A leucine on one strand of holo-ACP synthase, from Neisseriaceae, offers its backbone for hydrogen bonding, and the nanobody (VHH) studied here lays its CDR3 alongside it. All structures and outcomes below are computed, so a change in binding is always a prediction and never a measurement.

Target sequence: MIYGIGTDLVRIDRIAKMCKSYGGNAVAKKILSRVEALEWPSATNPVTFLAKRFAAKEAFAKAVHTGLRSPVTLRHIGIGHNALGRPEFILEKPLAQWIEEKNIGSIHLSLSDEDNHIIAFVVAEYAK

Starting nanobody: EVQLVESGGGLVQPGGSLRLSCVGSGRLDSSYTNGWYRQAPGQEPEFLARIDTGGSIDYADSVKGRFTISRDLAKSTVYLQMDYLKPEDTAVYYCNAITYRGYYVAWGQGTQVTVSS

Modelled complex:
């Protein structure tokens, strides 16, 4: 049973402009979780790396009905990749506990990009 | 829920060796990815080594050939063998465990390693 759905559409050049204005490392500190910060120095396309994660986290926040409000924060929502190379959420403990308290189970992520745009699609299920 | 505790840090001379342990209070099995990371004062955190669910191992270039990650699932323990230690290896060392079954990452509290004459 679906708990919620969230989508977000992000222009890549919007993120590029932020990186140019504030510095890429400063933007990364605002957007990235701890797990993602460890991957950040080796990102081959830093702007796209940030844009994909930002879109995914916005979509997550919509899918759980809170927007980005504690404990649903950019720092607590991480994105990793499974053995098949598919993106999956990796949550910090405060958010994972909150997710369990809300009776939320599986949270699915799909990302697509073309030209200057990233779309993130998130489906949250009730716990079974 | 897995809780992780690192141990085995301490003061060591340059060229020396240390073996770090990371013990899980819950059951660590092959469904976890385990990693070691470090952070020196005023520095960004640095990835060191990872062993994934399939047993594949990855190392940072900075430690390849000197550090070895392993795990003993029967003991719910992840190890980092560190050889030929240098002063620049001085940092707090952290382990983590990531499972995709609960979309969860657990971090240890860290153990200090100091390489100094």
């Amino acid at each position: 049973m679906i708990y919620g759905i969230g989508t977000d559409l992000v222009r890549i050049d919007r993120i590029a402009k932020m990186c140019k204005s504030y510095g890429g490392n400063a933007v990364a500190k605002k957007i990235l979780s701890r797990v993602e910060a460890l991957e950040w120095p080796s990102a081959t396309n830093p702007v796209t790396f940030l844009a994909k994660r930002f879109a995914a986290k916005e979509a997550f926040a919509k899918a759980v009905h809170t927007g980005l409000r504690s404990p649903v924060t950019l720092r607590h929502i991480g994105i990793g990749h499974n053995a098949l190379g598919r993106p999956e959420f990796i949550l910090e403990k405060p958010l994972a506990q909150w997710i369990e308290e809300k009776n939320i189970g599986s949270i699915h992520l799909s990302l697509s990009d073309e030209d200057n745009h990233i779309i993130a699609f998130v489906v949250a299920e009730y716990a079974k | 829920e897995v809780q992780l505790v690192e141990s085995g840090g301490g003061l060591v001379q340059p060229g020396g060796s240390l073996r770090l342990s990371c013990v899980g209070s819950g059951r660590l099995d092959s469904s976890y990815t385990n990693g070691w990371y470090r952070q020196a004062p005023g520095q960004e955190p640095e990835f060191l080594a990872r062993i994934d669910t399939g047993g594949s191992i990855d190392y940072a270039d900075s430690v390849k050939g000197r550090f070895t990650i392993s795990r003993d699932l029967a003991k719910s323990t992840v190890y980092l063998q560190m050889d030929y230690l240098k002063p620049e290896d001085t940092a707090v060392y952290y382990c983590n465990a990531i499972t995709y079954r609960g979309y969860y990452v657990a971090w240890g509290q860290g153990t200090q390693v100091t390489v100094s004459s």

Numbering runs sequentially along each chain and follows no antibody scheme. The leucine is target L91, and binder Y103 and V105 pair with it backbone to backbone. Nearby, binder I98, Y100 and V105 rest on target I90, while binder Y104 lies against target K93 and A96. From the framework, Y37, P45 and W107 cover a helical patch formed by target R34, V35 and L38, and E1 and E44 form salt bridges with target K93 and K29, respectively. Each variant carries one binder substitution and is compared with the parent, the best design so far.

G54R, in CDR2, outperforms the starting design in silico. Glycine makes no steady contact with the target, whereas arginine reaches A83 on a target loop. The long side chain probably adds a little contact surface at the rim of the site. The salt bridge between binder E44 and target K29 is lost, but the variant becomes the parent.

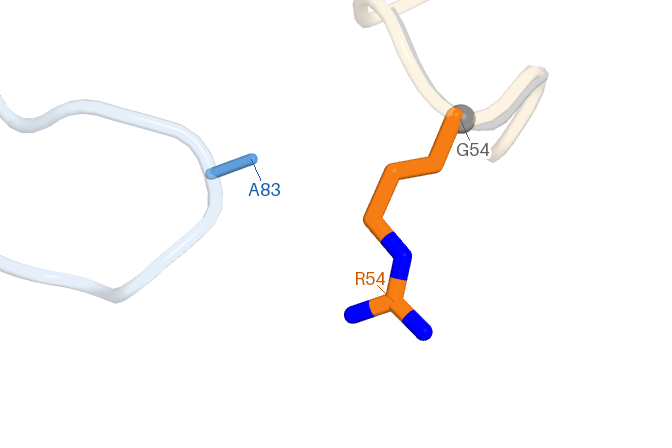
G54R beside target A83, with the old side chain in gray, the new one in orange and target residues in blue. These views use one predicted model apiece and draw its polar contacts as dashes; only those that persist from model to model count as bonds in the text.

Y103R, in CDR3, ranks about level with the parent. Arginine keeps the backbone pairing with target L91 but gives up the tyrosine's contact with target S106. Binder R54 also leaves target A83, and binder Y100 comes off target E88 and I90. The contacts do not explain why these losses cost so little. The substitution is not kept.

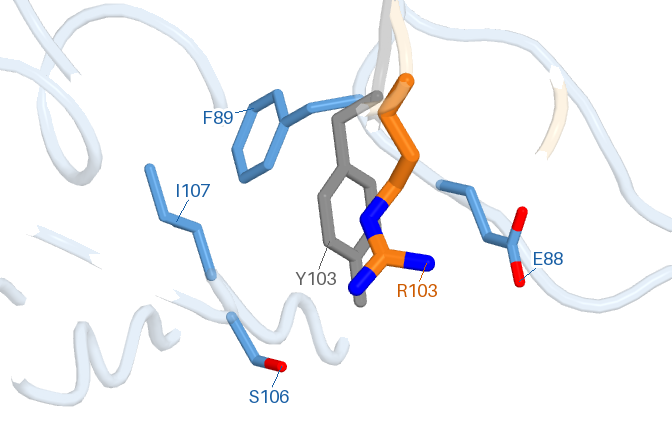
Y103R with target E88, F89, S106 and I107.

Y103Q is predicted to bind much more tightly than the parent. The pairing with target L91 persists, and in place of the ring's contact with target S106, glutamine sits against target I107 and hydrogen bonds to its backbone. A slim, flexible side chain ending in an amide seems well suited to reaching that main chain. Elsewhere, binder Y100 gains contact with target G80 and H81, and the salt bridge from binder E44 to target K29 returns. The parent now carries G54R and Y103Q.

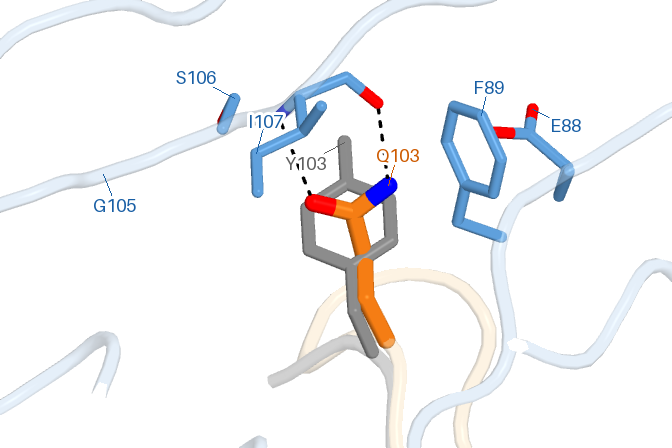
Y103Q with target E88, F89, G105, S106 and I107.

I57L, in CDR2, is predicted to be harmless, though it brings no gain. Neither isoleucine nor leucine touches the target consistently. Moving a branch point in a hydrophobic side chain away from the interface plausibly changes little, and the parent keeps I57.

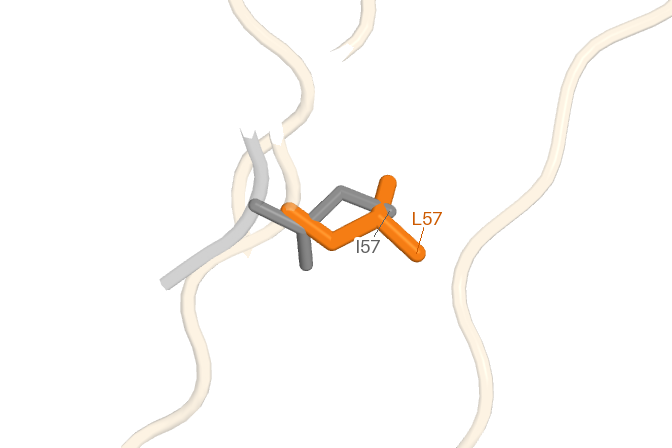
I57L, with no target residue close enough to be drawn.

T99K, in CDR3, ranks far lower than the parent. Threonine only grazes target I90, and lysine has no steady partner on the target, so the contacts hardly account for a drop this large. One possibility is that a long, charged side chain disturbs the loop between binder I98 and Y100, both of which lean on I90. The substitution is dropped.

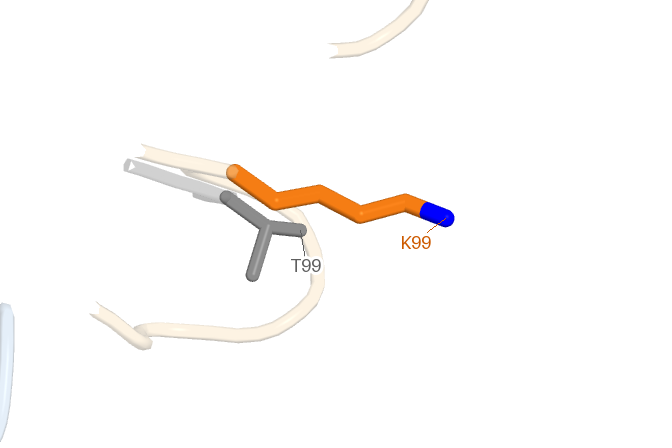
T99K, with no target residue near enough to show.

Y100I, one position further along CDR3, is predicted to be very harmful. In the parent, the tyrosine spreads across target G80, H81, N82, E88 and I90 and hydrogen bonds to the backbone of H81. With isoleucine, the nanobody has no reliably modelled placement, so new contacts cannot be read. A branched aliphatic side chain offers neither a flat face nor a polar group, which may be what this partly polar surface needs. Y100 stays.

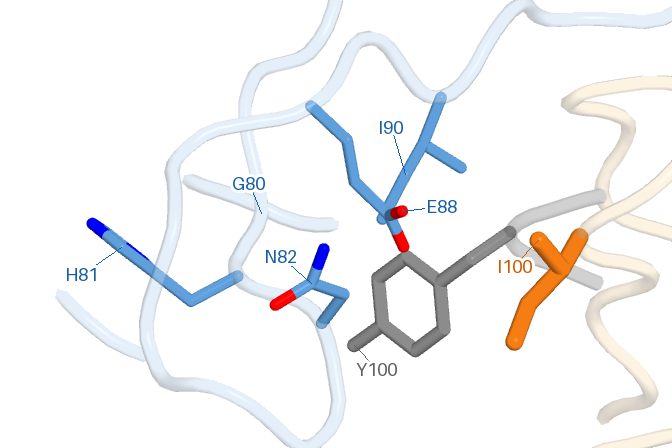
Y100I with target G80, H81, N82, E88 and I90.

Y100N also underperforms the parent by a wide margin in silico. The tyrosine's broad footprint and its bond to target H81 shrink to a faint touch on target E88. Binder R54 loses target A83, and binder Q103 loses its hydrogen bond to target I107, while binder E1 gains some packing on target K93. Polarity without a ring appears insufficient here, and the parent is unchanged.

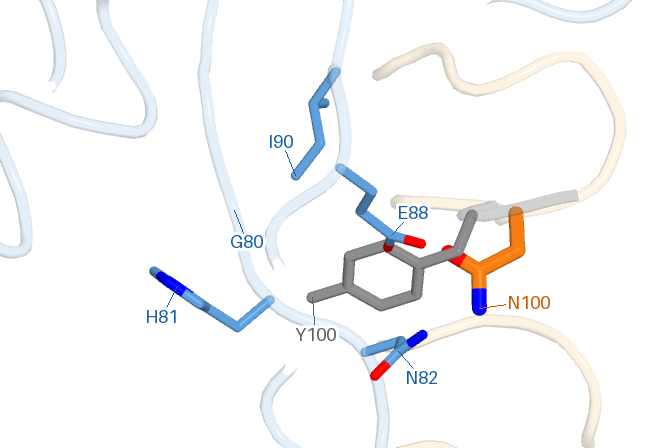
Y100N with target G80, H81, N82, E88 and I90.

With Y104V, in CDR3, the nanobody is predicted to bind much more weakly. The parent's tyrosine only brushes target I90, L91 and A96. Valine does settle against A96, but the whole binder shifts. Binder P45 gains contact with target L38, while binder Y100 loses target G80 and its bond to H81, and the E44 salt bridge to target K29 breaks. The tyrosine may help position the loop, so that a closer local contact comes at the expense of others. The variant is set aside.

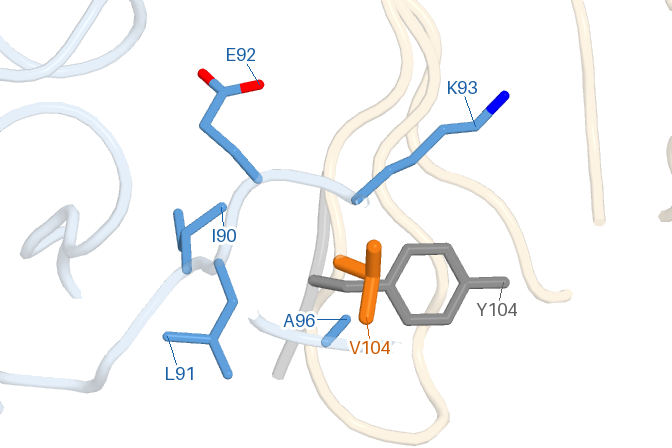
Y104V with target I90, L91, E92, K93 and A96.

V105I, in CDR3, ranks far below the parent. Valine nestles among target V35, I90 and E92 while its backbone pairs with L91. Isoleucine is just one methylene larger, yet the complex can no longer be modelled with confidence. The likely reading is a tight space, where extra bulk would push the paired backbones apart. V105 is retained.

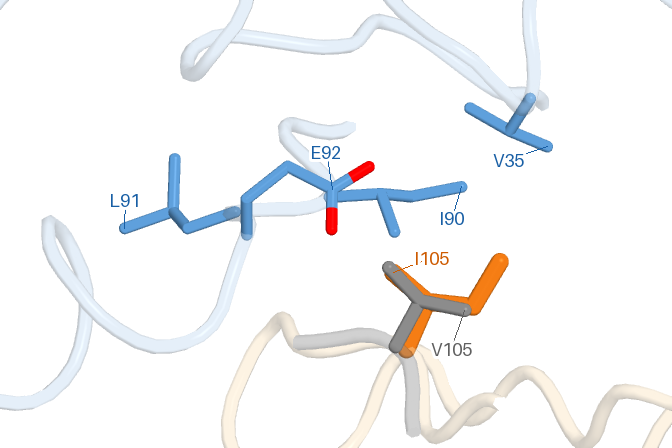
V105I with target V35, I90, L91 and E92.

Q103V underperforms heavily in silico. Glutamine pairs with target L91 and both touches and hydrogen bonds to target I107, whereas the valine variant yields no dependable binding position. Losing the I107 bond is probably not the whole story, since tyrosine and arginine lack it and still give a modelled interface. Valine's short reach, or its branching next to the backbone, may also fit poorly. The parent keeps Q103.

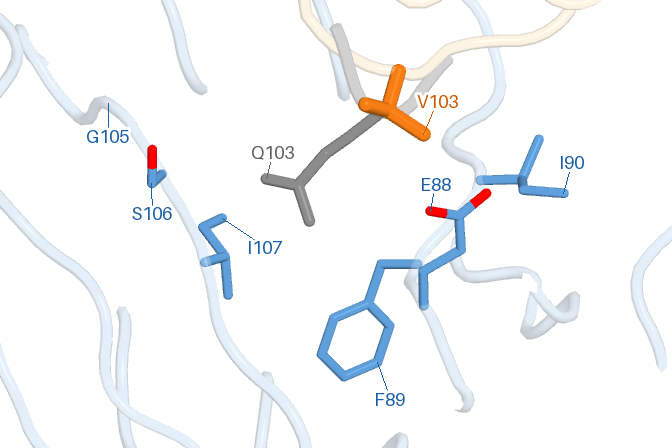
Q103V with target E88, F89, I90, G105, S106 and I107.

Y100L is predicted to do considerable harm. The tyrosine's contacts with target G80, H81, N82, E88 and I90 give way to a complex too uncertain to interpret. Leucine branches further from the backbone than isoleucine does and meets the same fate, which suggests that aliphatic bulk of either shape is a poor replacement for the ring. It is not adopted.

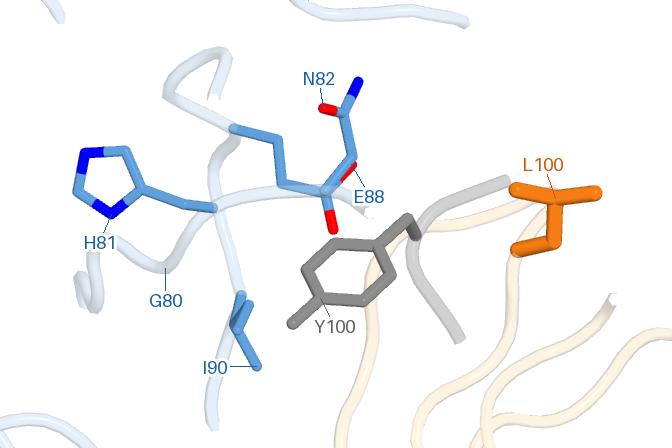
Y100L with target G80, H81, N82, E88 and I90.

Y104G ranks much lower than the parent. It removes a side chain that lies only lightly on target I90, L91 and A96, yet no trustworthy placement of the binder emerges. Such light contacts do not explain the result. Glycine may loosen the backbone just where its neighbours, binder Q103 and V105, pair with target L91. Y104 remains.

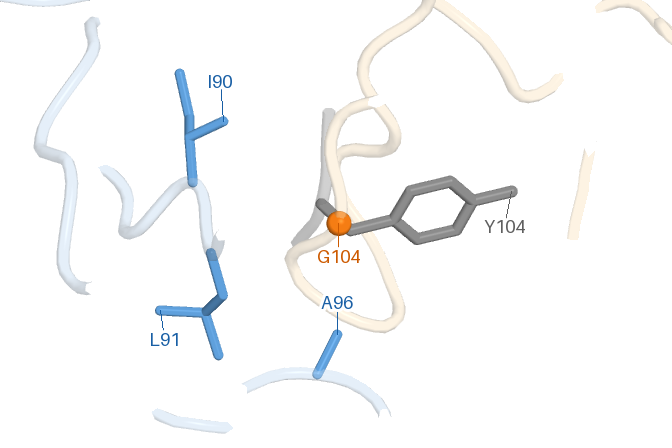
Y104G with target I90, L91 and A96.

V105A is predicted to bind far more weakly than the parent. Alanine preserves the backbone pairing with target L91 but loses the valine's packing on target V35, I90 and E92. Backbone pairing alone therefore seems not to be enough. Together with V105I, this points to a space that valine fills, alanine leaves partly empty and isoleucine crowds. The parent stands.

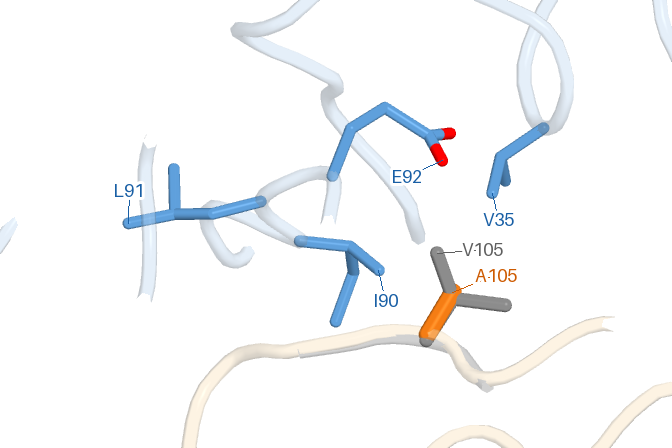
V105A with target V35, I90, L91 and E92.

T99N is predicted to be helpful. Asparagine, like threonine, makes only glancing contact with target I90, so the contacts do not explain the gain. A small, neutral, polar residue may support the shape of CDR3 in a way that lysine does not, although that is conjecture. T99N joins G54R and Y103Q in the parent.

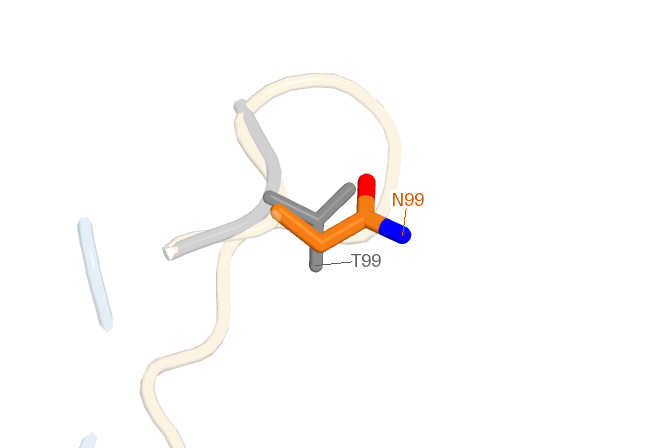
T99N, with no target residue close enough to appear.

Y104W strongly underperforms the new parent in silico. Where tyrosine skims target I90, L91 and A96, tryptophan lies against L38 and E39, on a different part of the target. A hydrogen bond between binder Y37 and target R34 is lost as well. The larger ring apparently does not sit where tyrosine does, so being aromatic is not sufficient at this position. The substitution is discarded.

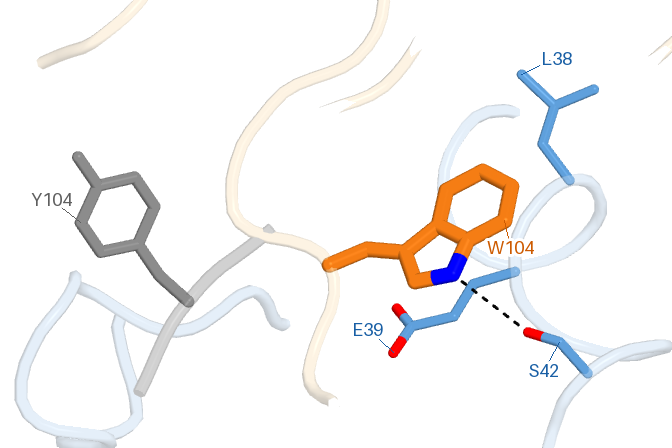
Y104W with target L38, E39 and S42, the old binder laid onto the new pose.

Y100H ranks about the same as the parent. Histidine gives up the tyrosine's wide coverage and its bond to the backbone of target H81, and instead lies against target E88 and hydrogen bonds to it. Tyrosine and histidine both combine a flat ring with a hydrogen-bonding group, a pairing that isoleucine, leucine and asparagine lack, and this may be what the position requires. With no gain, the parent keeps Y100.

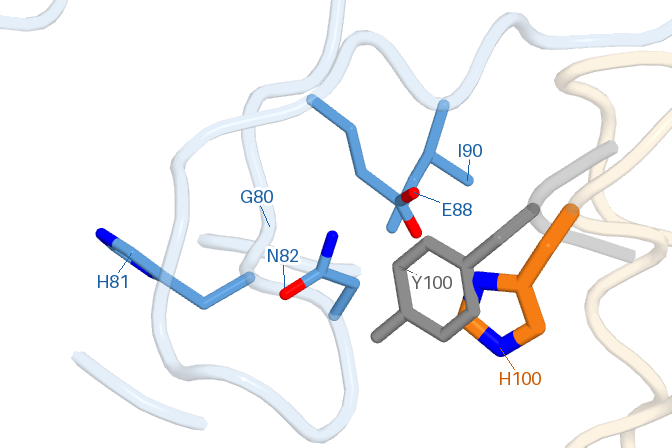
Y100H with target G80, H81, N82, E88 and I90.

The best design overall carries G54R, T99N and Y103Q. It ranks far higher than the starting nanobody, and its predicted interface is a confident one.

Final nanobody: EVQLVESGGGLVQPGGSLRLSCVGSGRLDSSYTNGWYRQAPGQEPEFLARIDTRGSIDYADSVKGRFTISRDLAKSTVYLQMDYLKPEDTAVYYCNAINYRGQYVAWGQGTQVTVSS

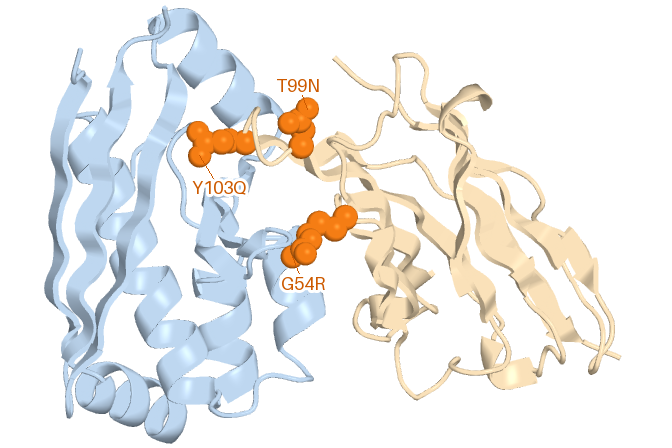
The whole final complex, with the target in pale blue, the binder in pale orange and the side chains that differ from the start as orange spheres.

For this target, the predictions favor a CDR3 that pairs with the backbone of target L91 through binder positions 103 and 105. Glutamine is preferred at 103, where it also reaches the backbone of target I107. Position 105 calls for valine, sized to fit among target V35, I90 and E92. Position 100 does best with a ring that can hydrogen bond, either tyrosine across target G80, H81, N82, E88 and I90 or histidine on E88. Tyrosine at 104 and asparagine at 99 are favored despite their light contacts, and arginine at 54 adds contact with target A83.

The rest of the modelled interface is not tested by substitution. Binder I98 rests on target I90, binder Y37 and W107 cover the helical patch and hydrogen bond to target R34 and E92, respectively, and binder E1 and E44 pair with target K93 and K29.

The predictions argue against lysine at binder position 99, aliphatic residues or asparagine at 100, valine at 103, glycine, valine or tryptophan at 104, and even a small step up or down in size at 105. Within this CDR3, a residue that makes little contact with the target is not necessarily free to change.